A nanobody against a bacterial winged helix-turn-helix regulator

A lysine on one strand of the target meets the nanobody's CDR3 loop with both its charged tip and its long, greasy stem. The target is a bacterial winged helix-turn-helix transcriptional regulator, and the binder is a 122-residue nanobody, numbered sequentially along its chain. Every structure and binding effect described here is a computational prediction, not a measurement.

Target sequence: MSEWTFLTNHARVLMQLANQSQITARDLSSLIGITERSVRSIIADLEAEGYIEKLKEGRRVNYKIHTKLPFRHPTQKDHSIEKLLKALGCKPAK

Starting nanobody: QVQLQESGGGLVQAGGSLRLSCAASGNIDSNSFMGWYRQAPGKEREFVAGITSKGVAGYADSVKGRFTISRDNAKNTVYLQMNSLKPEDTAVYYCAVERLNYDYAYSDDYYWGQGTQVTVSS

The two are predicted to dock like this:
Amino acid sequence: MSEWTFLTNHARVLMQLANQSQITARDLSSLIGITERSVRSIIADLEAEGYIEKLKEGRRVNYKIHTKLPFRHPTQKDHSIEKLLKALGCKPAK
Amino acid sequence: QVQLQESGGGLVQAGGSLRLSCAASGNIDSNSFMGWYRQAPGKEREFVAGITSKGVAGYADSVKGRFTISRDNAKNTVYLQMNSLKPEDTAVYYCAVERLNYDYAYSDDYYWGQGTQVTVSS
Repeated sequence: MSEWTFLTNHARVLMQLANQSQITARDLSSLIGITERSVRSIIADLEAEGYIEKLKEGRRVNYKIHTKLPFRHPTQKDHSIEKLLKALGCKPAK
Repeated sequence: QVQLQESGGGLVQAGGSLRLSCAASGNIDSNSFMGWYRQAPGKEREFVAGITSKGVAGYADSVKGRFTISRDNAKNTVYLQMNSLKPEDTAVYYCAVERLNYDYAYSDDYYWGQGTQVTVSS
């Protein structure tokens, strides 16, 4: 049985994107300790629900986080995902 | 340099419907997230709905299933169809368009409209 932690890998990907708009799936894989395939699946989940958007700028890929959207689970639906980011020390750019 | 004009607000009885429109003009990034916020008297402005340039929509829990956001990228216009309106939906509704900065995934920089009043009577 694997060790448990408080956060899902979806939350970990979101936090890393909040800190680096151009982070690659390879970098996320290394930082989080999961496969690139798993990272891409998580990114697809987040995009499908509108939490993130992948944007092209020339040859670069940039991420935006739509932080005002609520959590998905009924126990937290009254709160935006911005509260997660702030609680873990991520701050919005000015 | 970006101007936002909301329309479609008004007075409606509970259970009724309204459709808000927001036309955006000026130099708007085609990738900008567009959305609707609302503010009731004495309360903080709150997110209602938003939509990406590719049509992916997100909603506040309080309006999910009753409101539908859509956009017309050719006209730089975002719409909010509001059905099954409740007195709690009474507020000034603001159109918002993201001011993109590609260097930051996490920012809170928006162009704002002047607002349109929605009043839902019981």

That lysine is Lys64, which initially touches binder Glu98, Leu100 and Ser107. Nearby, binder Tyr102 lies beside target Leu55, and binder Tyr106 sits among target Thr67, Glu82, Leu85 and Pro92. Each variant is compared with its parent, the best design up to that point.

Would you expect N31K/Y102W to destabilise the complex? No, it is predicted to be much more stable. In CDR1, Asn31 touched target Leu55, whereas Lys31 lies against target Glu53 and hydrogen-bonds to the target's Lys54 backbone. In CDR3, Tyr102 met target Leu55, Glu57 and Asn62, while the broader tryptophan covers Glu53 to Leu55 and Asn62 to Lys64. Either substitution could contribute, and both pass into the new parent.

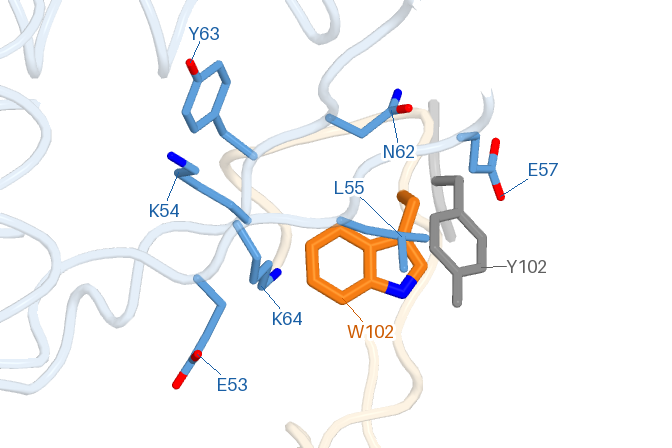
Y102W beside target Glu53 to Leu55 and Asn62 to Lys64, with the old side chain gray, the new one orange and target residues blue. These views use one predicted model apiece and draw its polar contacts as dashes; the text goes by what most predictions agree on, which may be fewer bonds.

Does K31R/W102R reduce the binder's affinity? Yes, predicted affinity falls sharply. Arg31 keeps the lysine's contacts and adds target Leu55, but Arg102 only grazes target Glu57 and Asn62. Losing the tryptophan's broad coverage is the likelier cause, though this pair cannot separate the effects.

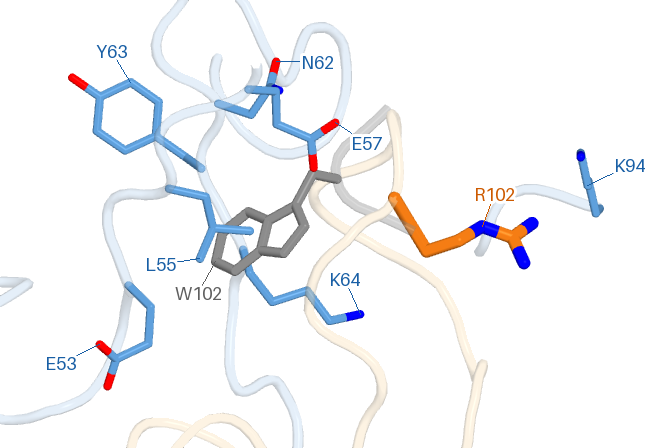
W102R with target Leu55, Glu57, Asn62 and Lys64.

Is the L100I variant worse at binding than the parent? No, it is predicted to be better, and it becomes the parent. Leu100 in CDR3 rested against target Lys64, and isoleucine touches it more lightly, so the contacts do not explain the gain. Its branched side chain may help shape the loop.

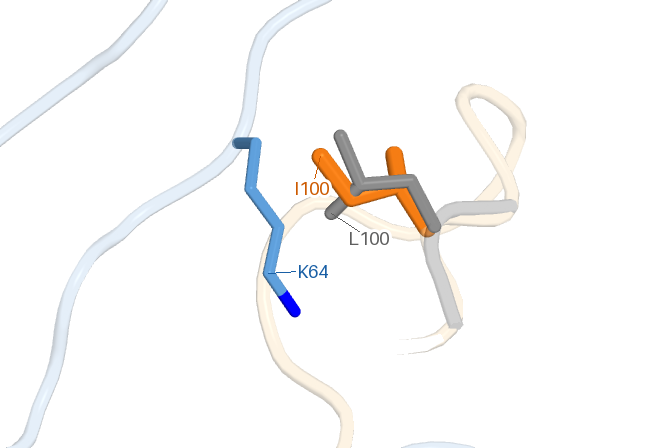
L100I next to target Lys64.

Would W102Y make the complex less stable? Yes, it is likely much less stable. The tyrosine touches target Leu55 and Glu57 and keeps a backbone hydrogen bond to Asn62, but gives up Glu53, Lys54, Tyr63 and Lys64. Because binder Lys31 stays in place, this variant shows that tryptophan's predicted advantage over tyrosine holds on its own.

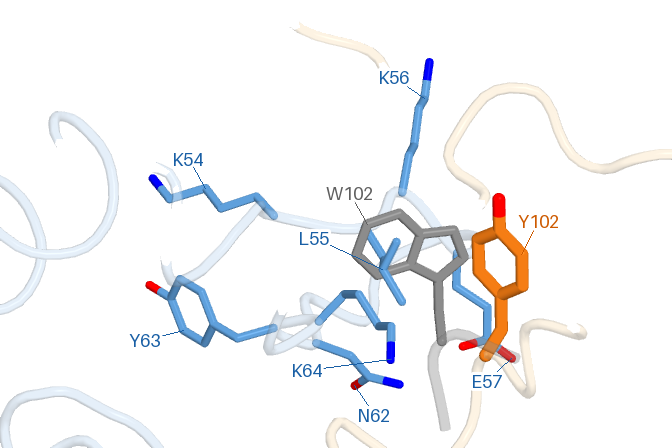
W102Y with target Lys54, Leu55, Glu57, Asn62 and Lys64.

Does W102M weaken binding? Yes, the predicted loss is large. Of the target surface that tryptophan covered, methionine reaches only Leu55 and Asn62. A slender, flexible chain apparently cannot replace a wide, flat ring system, even though it is hydrophobic.

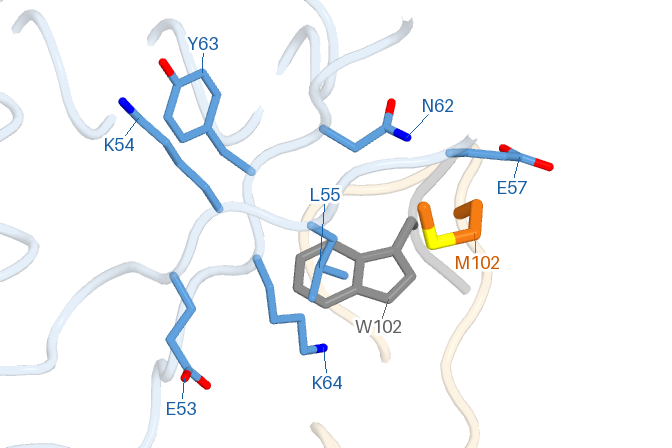
W102M with target Glu53, Leu55, Asn62 and Lys64.

Does the D103S variant bind less well than the parent? No, they are predicted to be comparable, and the parent stays. Asp103 in CDR3 only brushed target Ser21 and Asn62, and serine hydrogen-bonds to Ser21 through its backbone. The negative charge seems to contribute little.

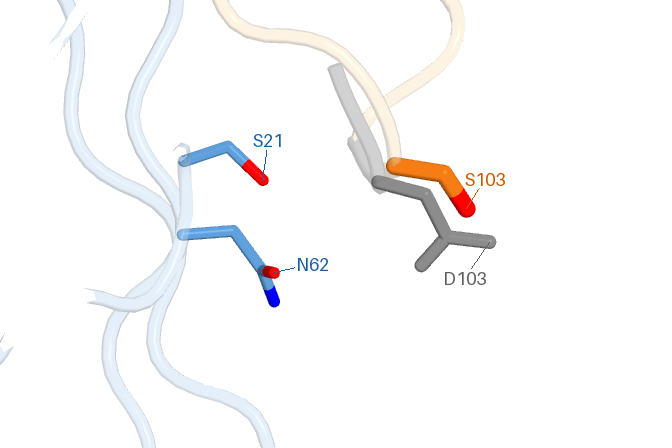
D103S near target Ser21 and Asn62.

Would you expect Y104S to destabilise the complex? Yes, it is likely destabilised considerably. Tyr104 in CDR3 lay against target Ala93. Serine loses that contact and gains a backbone hydrogen bond to target Lys64, which apparently does not make up for the missing ring.

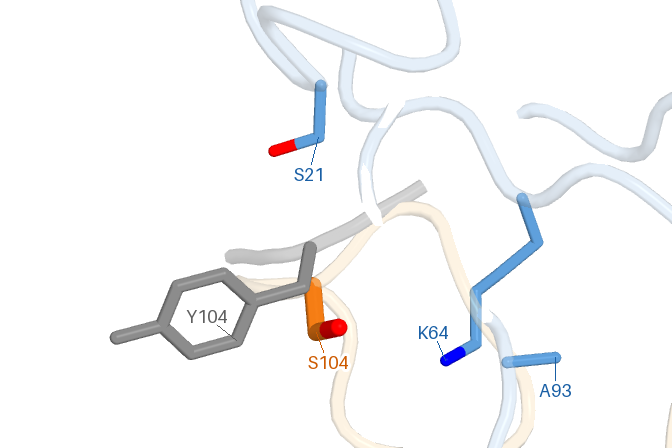
Y104S with target Ser21, Lys64 and Ala93.

Does S107F lower affinity? Yes, predicted affinity drops steeply. Ser107 in CDR3 hydrogen-bonded to target Lys64 through both side chain and backbone. With phenylalanine, the binder cannot be placed reliably, so its new contacts are unknown. The ring lacks a hydroxyl for the lysine and may be too bulky.

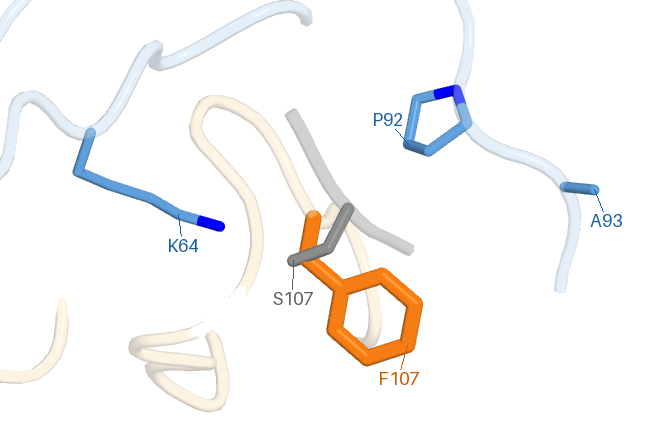
S107F with target Lys64, Pro92 and Ala93.

Is the F33L variant a poorer binder than the parent? No, it is predicted to be better, and Leu33 is carried forward. Phe33 in CDR1 touched target His66 and Lys68, while leucine touches His66 and Leu69. Binder Phe47 also shifts to target Pro70, and binder Asp61 forms a salt bridge with target Lys77. The smaller hydrophobic side chain may let this face settle more comfortably.

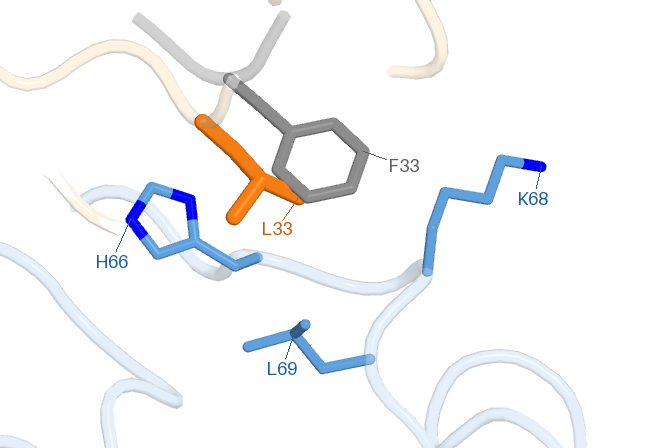
F33L with target His66, Lys68 and Leu69.

Would Y106T destabilise the complex? Yes, it is likely far less stable. Tyr106 in CDR3 filled a pocket lined by target Ala18, Thr67, Glu82, Leu85 and Cys90 to Pro92, and hydrogen-bonded to Glu82. The threonine variant has no trustworthy bound structure, plausibly because so short a side chain leaves the pocket empty.

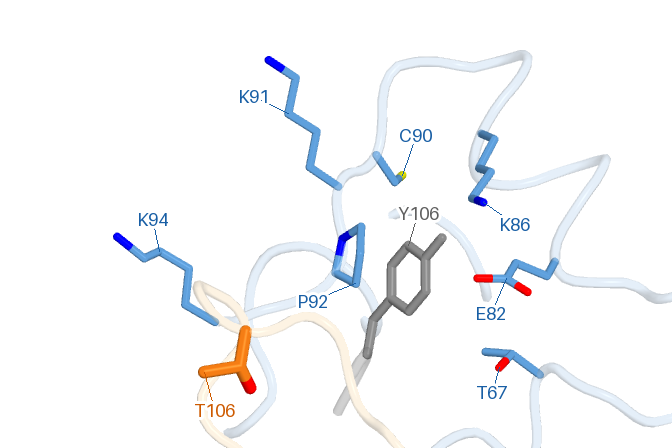
Y106T laid onto the parent's pose, with target Thr67, Glu82, Cys90 and Pro92.

Does K31R/L33G reduce affinity? Yes, the predicted reduction is large, and the binder's position becomes uncertain. Lys31 met target Glu53 and Lys54, and Leu33 met target His66 and Leu69. Glycine removes a hydrophobic side chain and adds flexibility, which could explain the loss, but arginine's share is unknown.

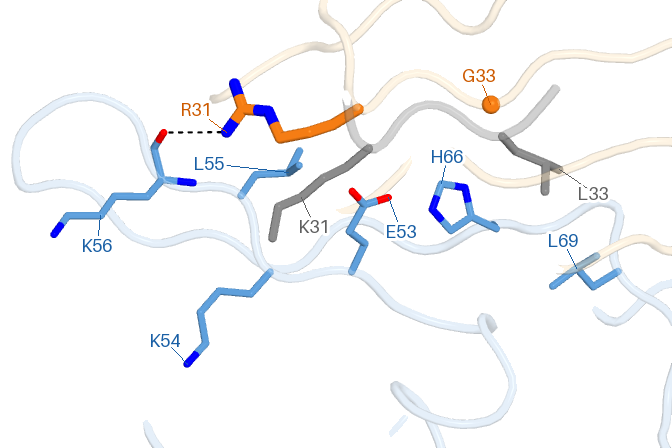
K31R/L33G with target Glu53, Lys54, His66 and Leu69.

Is the Y106W variant worse at binding than the parent? No, they are predicted to be about equal, so tyrosine stays. Tryptophan occupies much the same target pocket, trading Ala18 for Lys86 and hydrogen-bonding to Thr67 instead of Glu82. Alongside the threonine result, this suggests that a large ring matters more than a particular hydrogen bond.

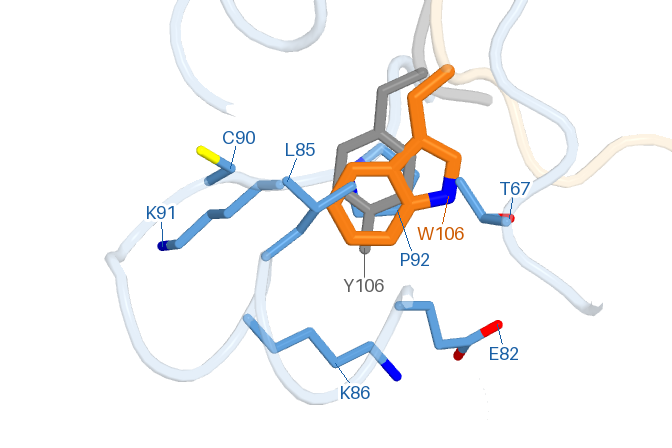
Y106W with target Thr67, Glu82, Leu85, Lys86 and Pro92.

Would you expect W102L to make the complex less stable? Yes, it is likely destabilised. Leucine keeps the backbone hydrogen bonds to target Ser21 and Asn62, but its side chain reaches only Leu55 and Asn62. Lost coverage again seems responsible, although the contacts do not explain why the penalty is milder than with methionine.

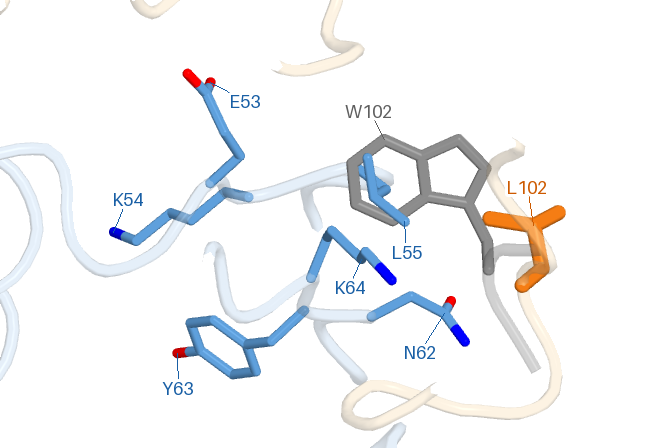
W102L with target Glu53, Leu55, Asn62 and Lys64.

Does Y104F weaken binding? No, predicted affinity is essentially unchanged, and the parent is kept. Phenylalanine rests against target Ala93 just as tyrosine did. Since serine fared badly here, the ring appears to be the useful part and the hydroxyl dispensable.

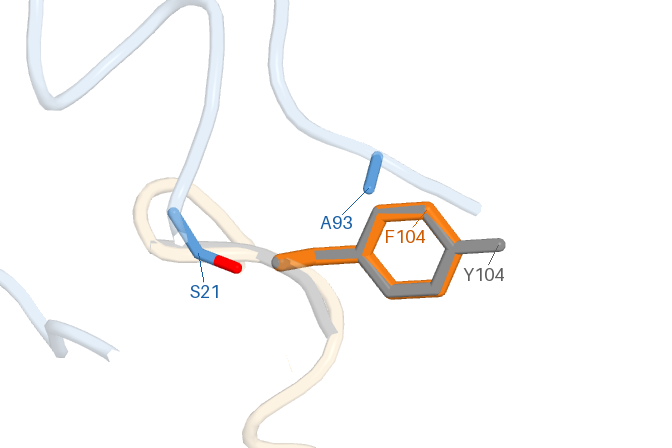
Y104F near target Ser21 and Ala93.

Does the K31S/S107D variant bind less well than the parent? Yes, it is predicted to be far worse, with no dependable placement on the target. Serine shortens the side chain that lay against target Glu53, and aspartate replaces the hydroxyl bonded to target Lys64. An acid beside a lysine might look attractive, but it would also adjoin binder Asp108, already near target Glu82. Either substitution could be responsible.

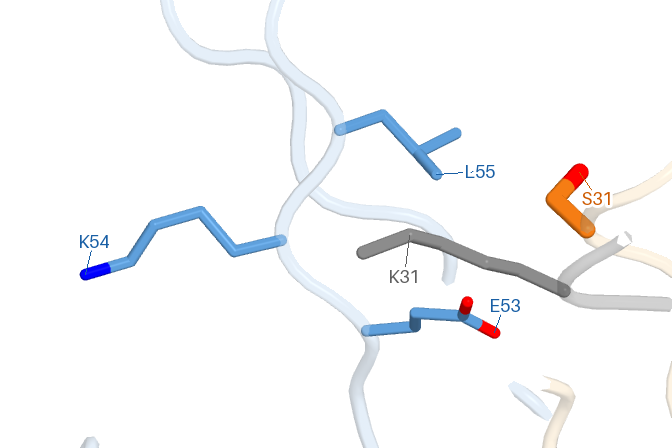
K31S with target Glu53, Lys54 and Leu55.

Would I100Q destabilise the complex? Yes, it is likely much less stable. Glutamine touches target Lys64 as isoleucine did, so the contacts offer little explanation. With isoleucine ahead of both leucine and glutamine, the position may prefer a hydrophobic side chain that branches close to the backbone.

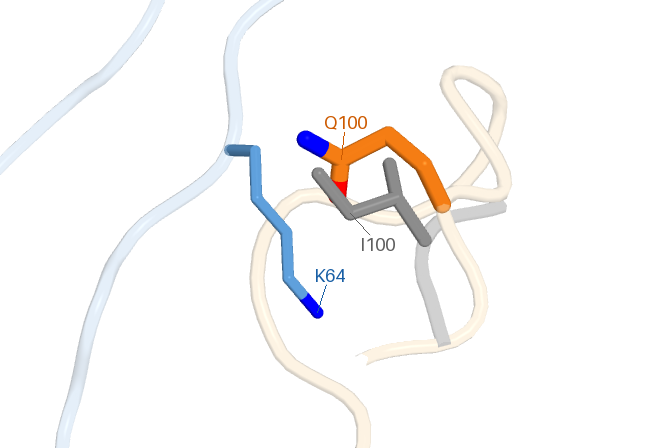
I100Q next to target Lys64.

Does W102Y reduce affinity in the parent that carries Leu33? Yes, the predicted drop is again large. Tyrosine touches only target Leu55, and the backbone hydrogen bonds to target Ser21 and Asn62 disappear. The preference for tryptophan therefore holds with either side chain tried alone at binder position 33.

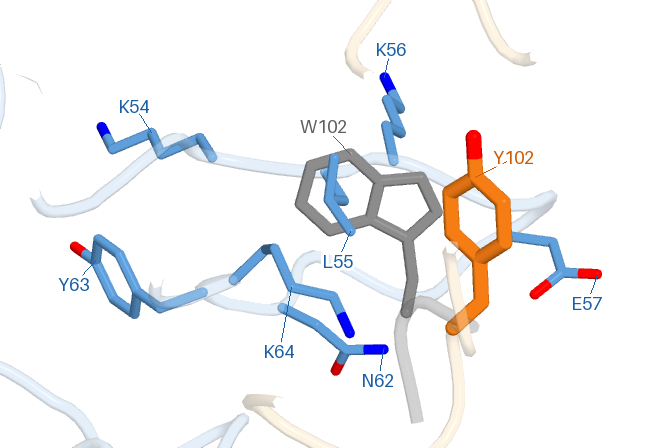
W102Y with target Lys54, Leu55, Asn62 and Lys64.

Is the T52Q/Y106W variant worse at binding than the parent? Yes, it is predicted to be worse. Gln52 in CDR2 touches target Gly50 as threonine did, and Trp106 repeats its earlier contacts, hydrogen-bonding to target Thr67 in place of Glu82. Because Y106W alone was neutral, the longer glutamine is the likely cause, though its contacts do not show why.

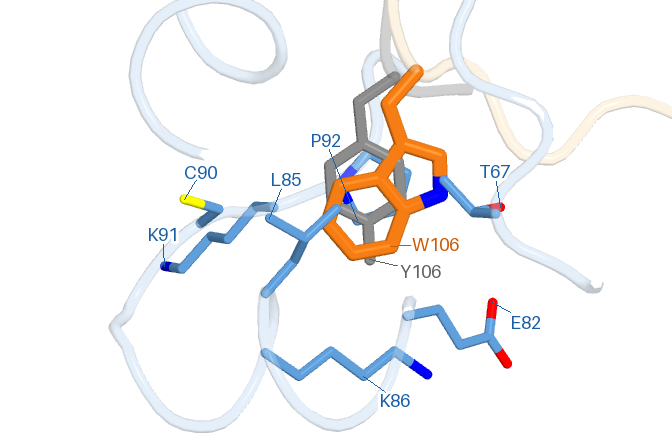
Y106W with target Thr67, Glu82, Leu85, Lys86 and Pro92.

Would you expect D103A to destabilise the complex? No, stability likely stays the same, and the parent is retained. Alanine keeps the aspartate's backbone hydrogen bond to target Ser21. As with serine, the side chain seems to matter little when the backbone makes the contact.

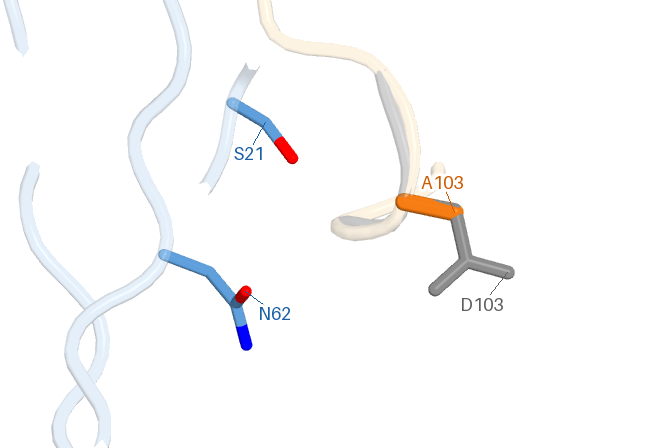
D103A near target Ser21 and Asn62.

The best design overall is N31K/F33L/L100I/Y102W. It is predicted to bind far better than the starting nanobody, and its interface is modelled with confidence.

Final nanobody: QVQLQESGGGLVQAGGSLRLSCAASGNIDSKSLMGWYRQAPGKEREFVAGITSKGVAGYADSVKGRFTISRDNAKNTVYLQMNSLKPEDTAVYYCAVERINWDYAYSDDYYWGQGTQVTVSS

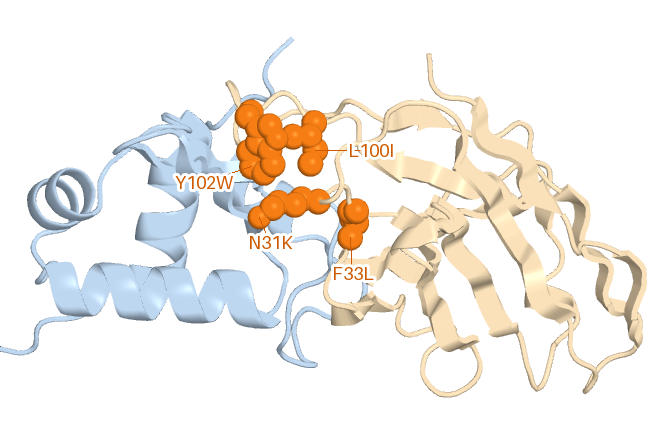
The whole final complex, with the target pale blue, the binder pale orange and side chains that differ from the start as orange spheres.

For this target, the predictions favor a CDR3 built around large rings. Binder position 102 needs tryptophan to span target Glu53 to Leu55 and Asn62 to Lys64. Position 106 takes tyrosine or tryptophan in the pocket around target Thr67, Leu85 and Pro92, and position 104 takes tyrosine or phenylalanine against target Ala93. Beside target Lys64, isoleucine is favored at binder position 100 and serine at 107, while position 103 accepts aspartate, serine or alanine.

Outside CDR3, the predictions favor leucine at binder position 33, against target His66 and Leu69, and keeping threonine at 52. Lysine at 31 plausibly suits target Glu53, though its effect is never isolated. They argue against replacing Trp102 with tyrosine, methionine, leucine or arginine, against small side chains at 104 or 106, and against glutamine at 100 or a bulky ring at 107.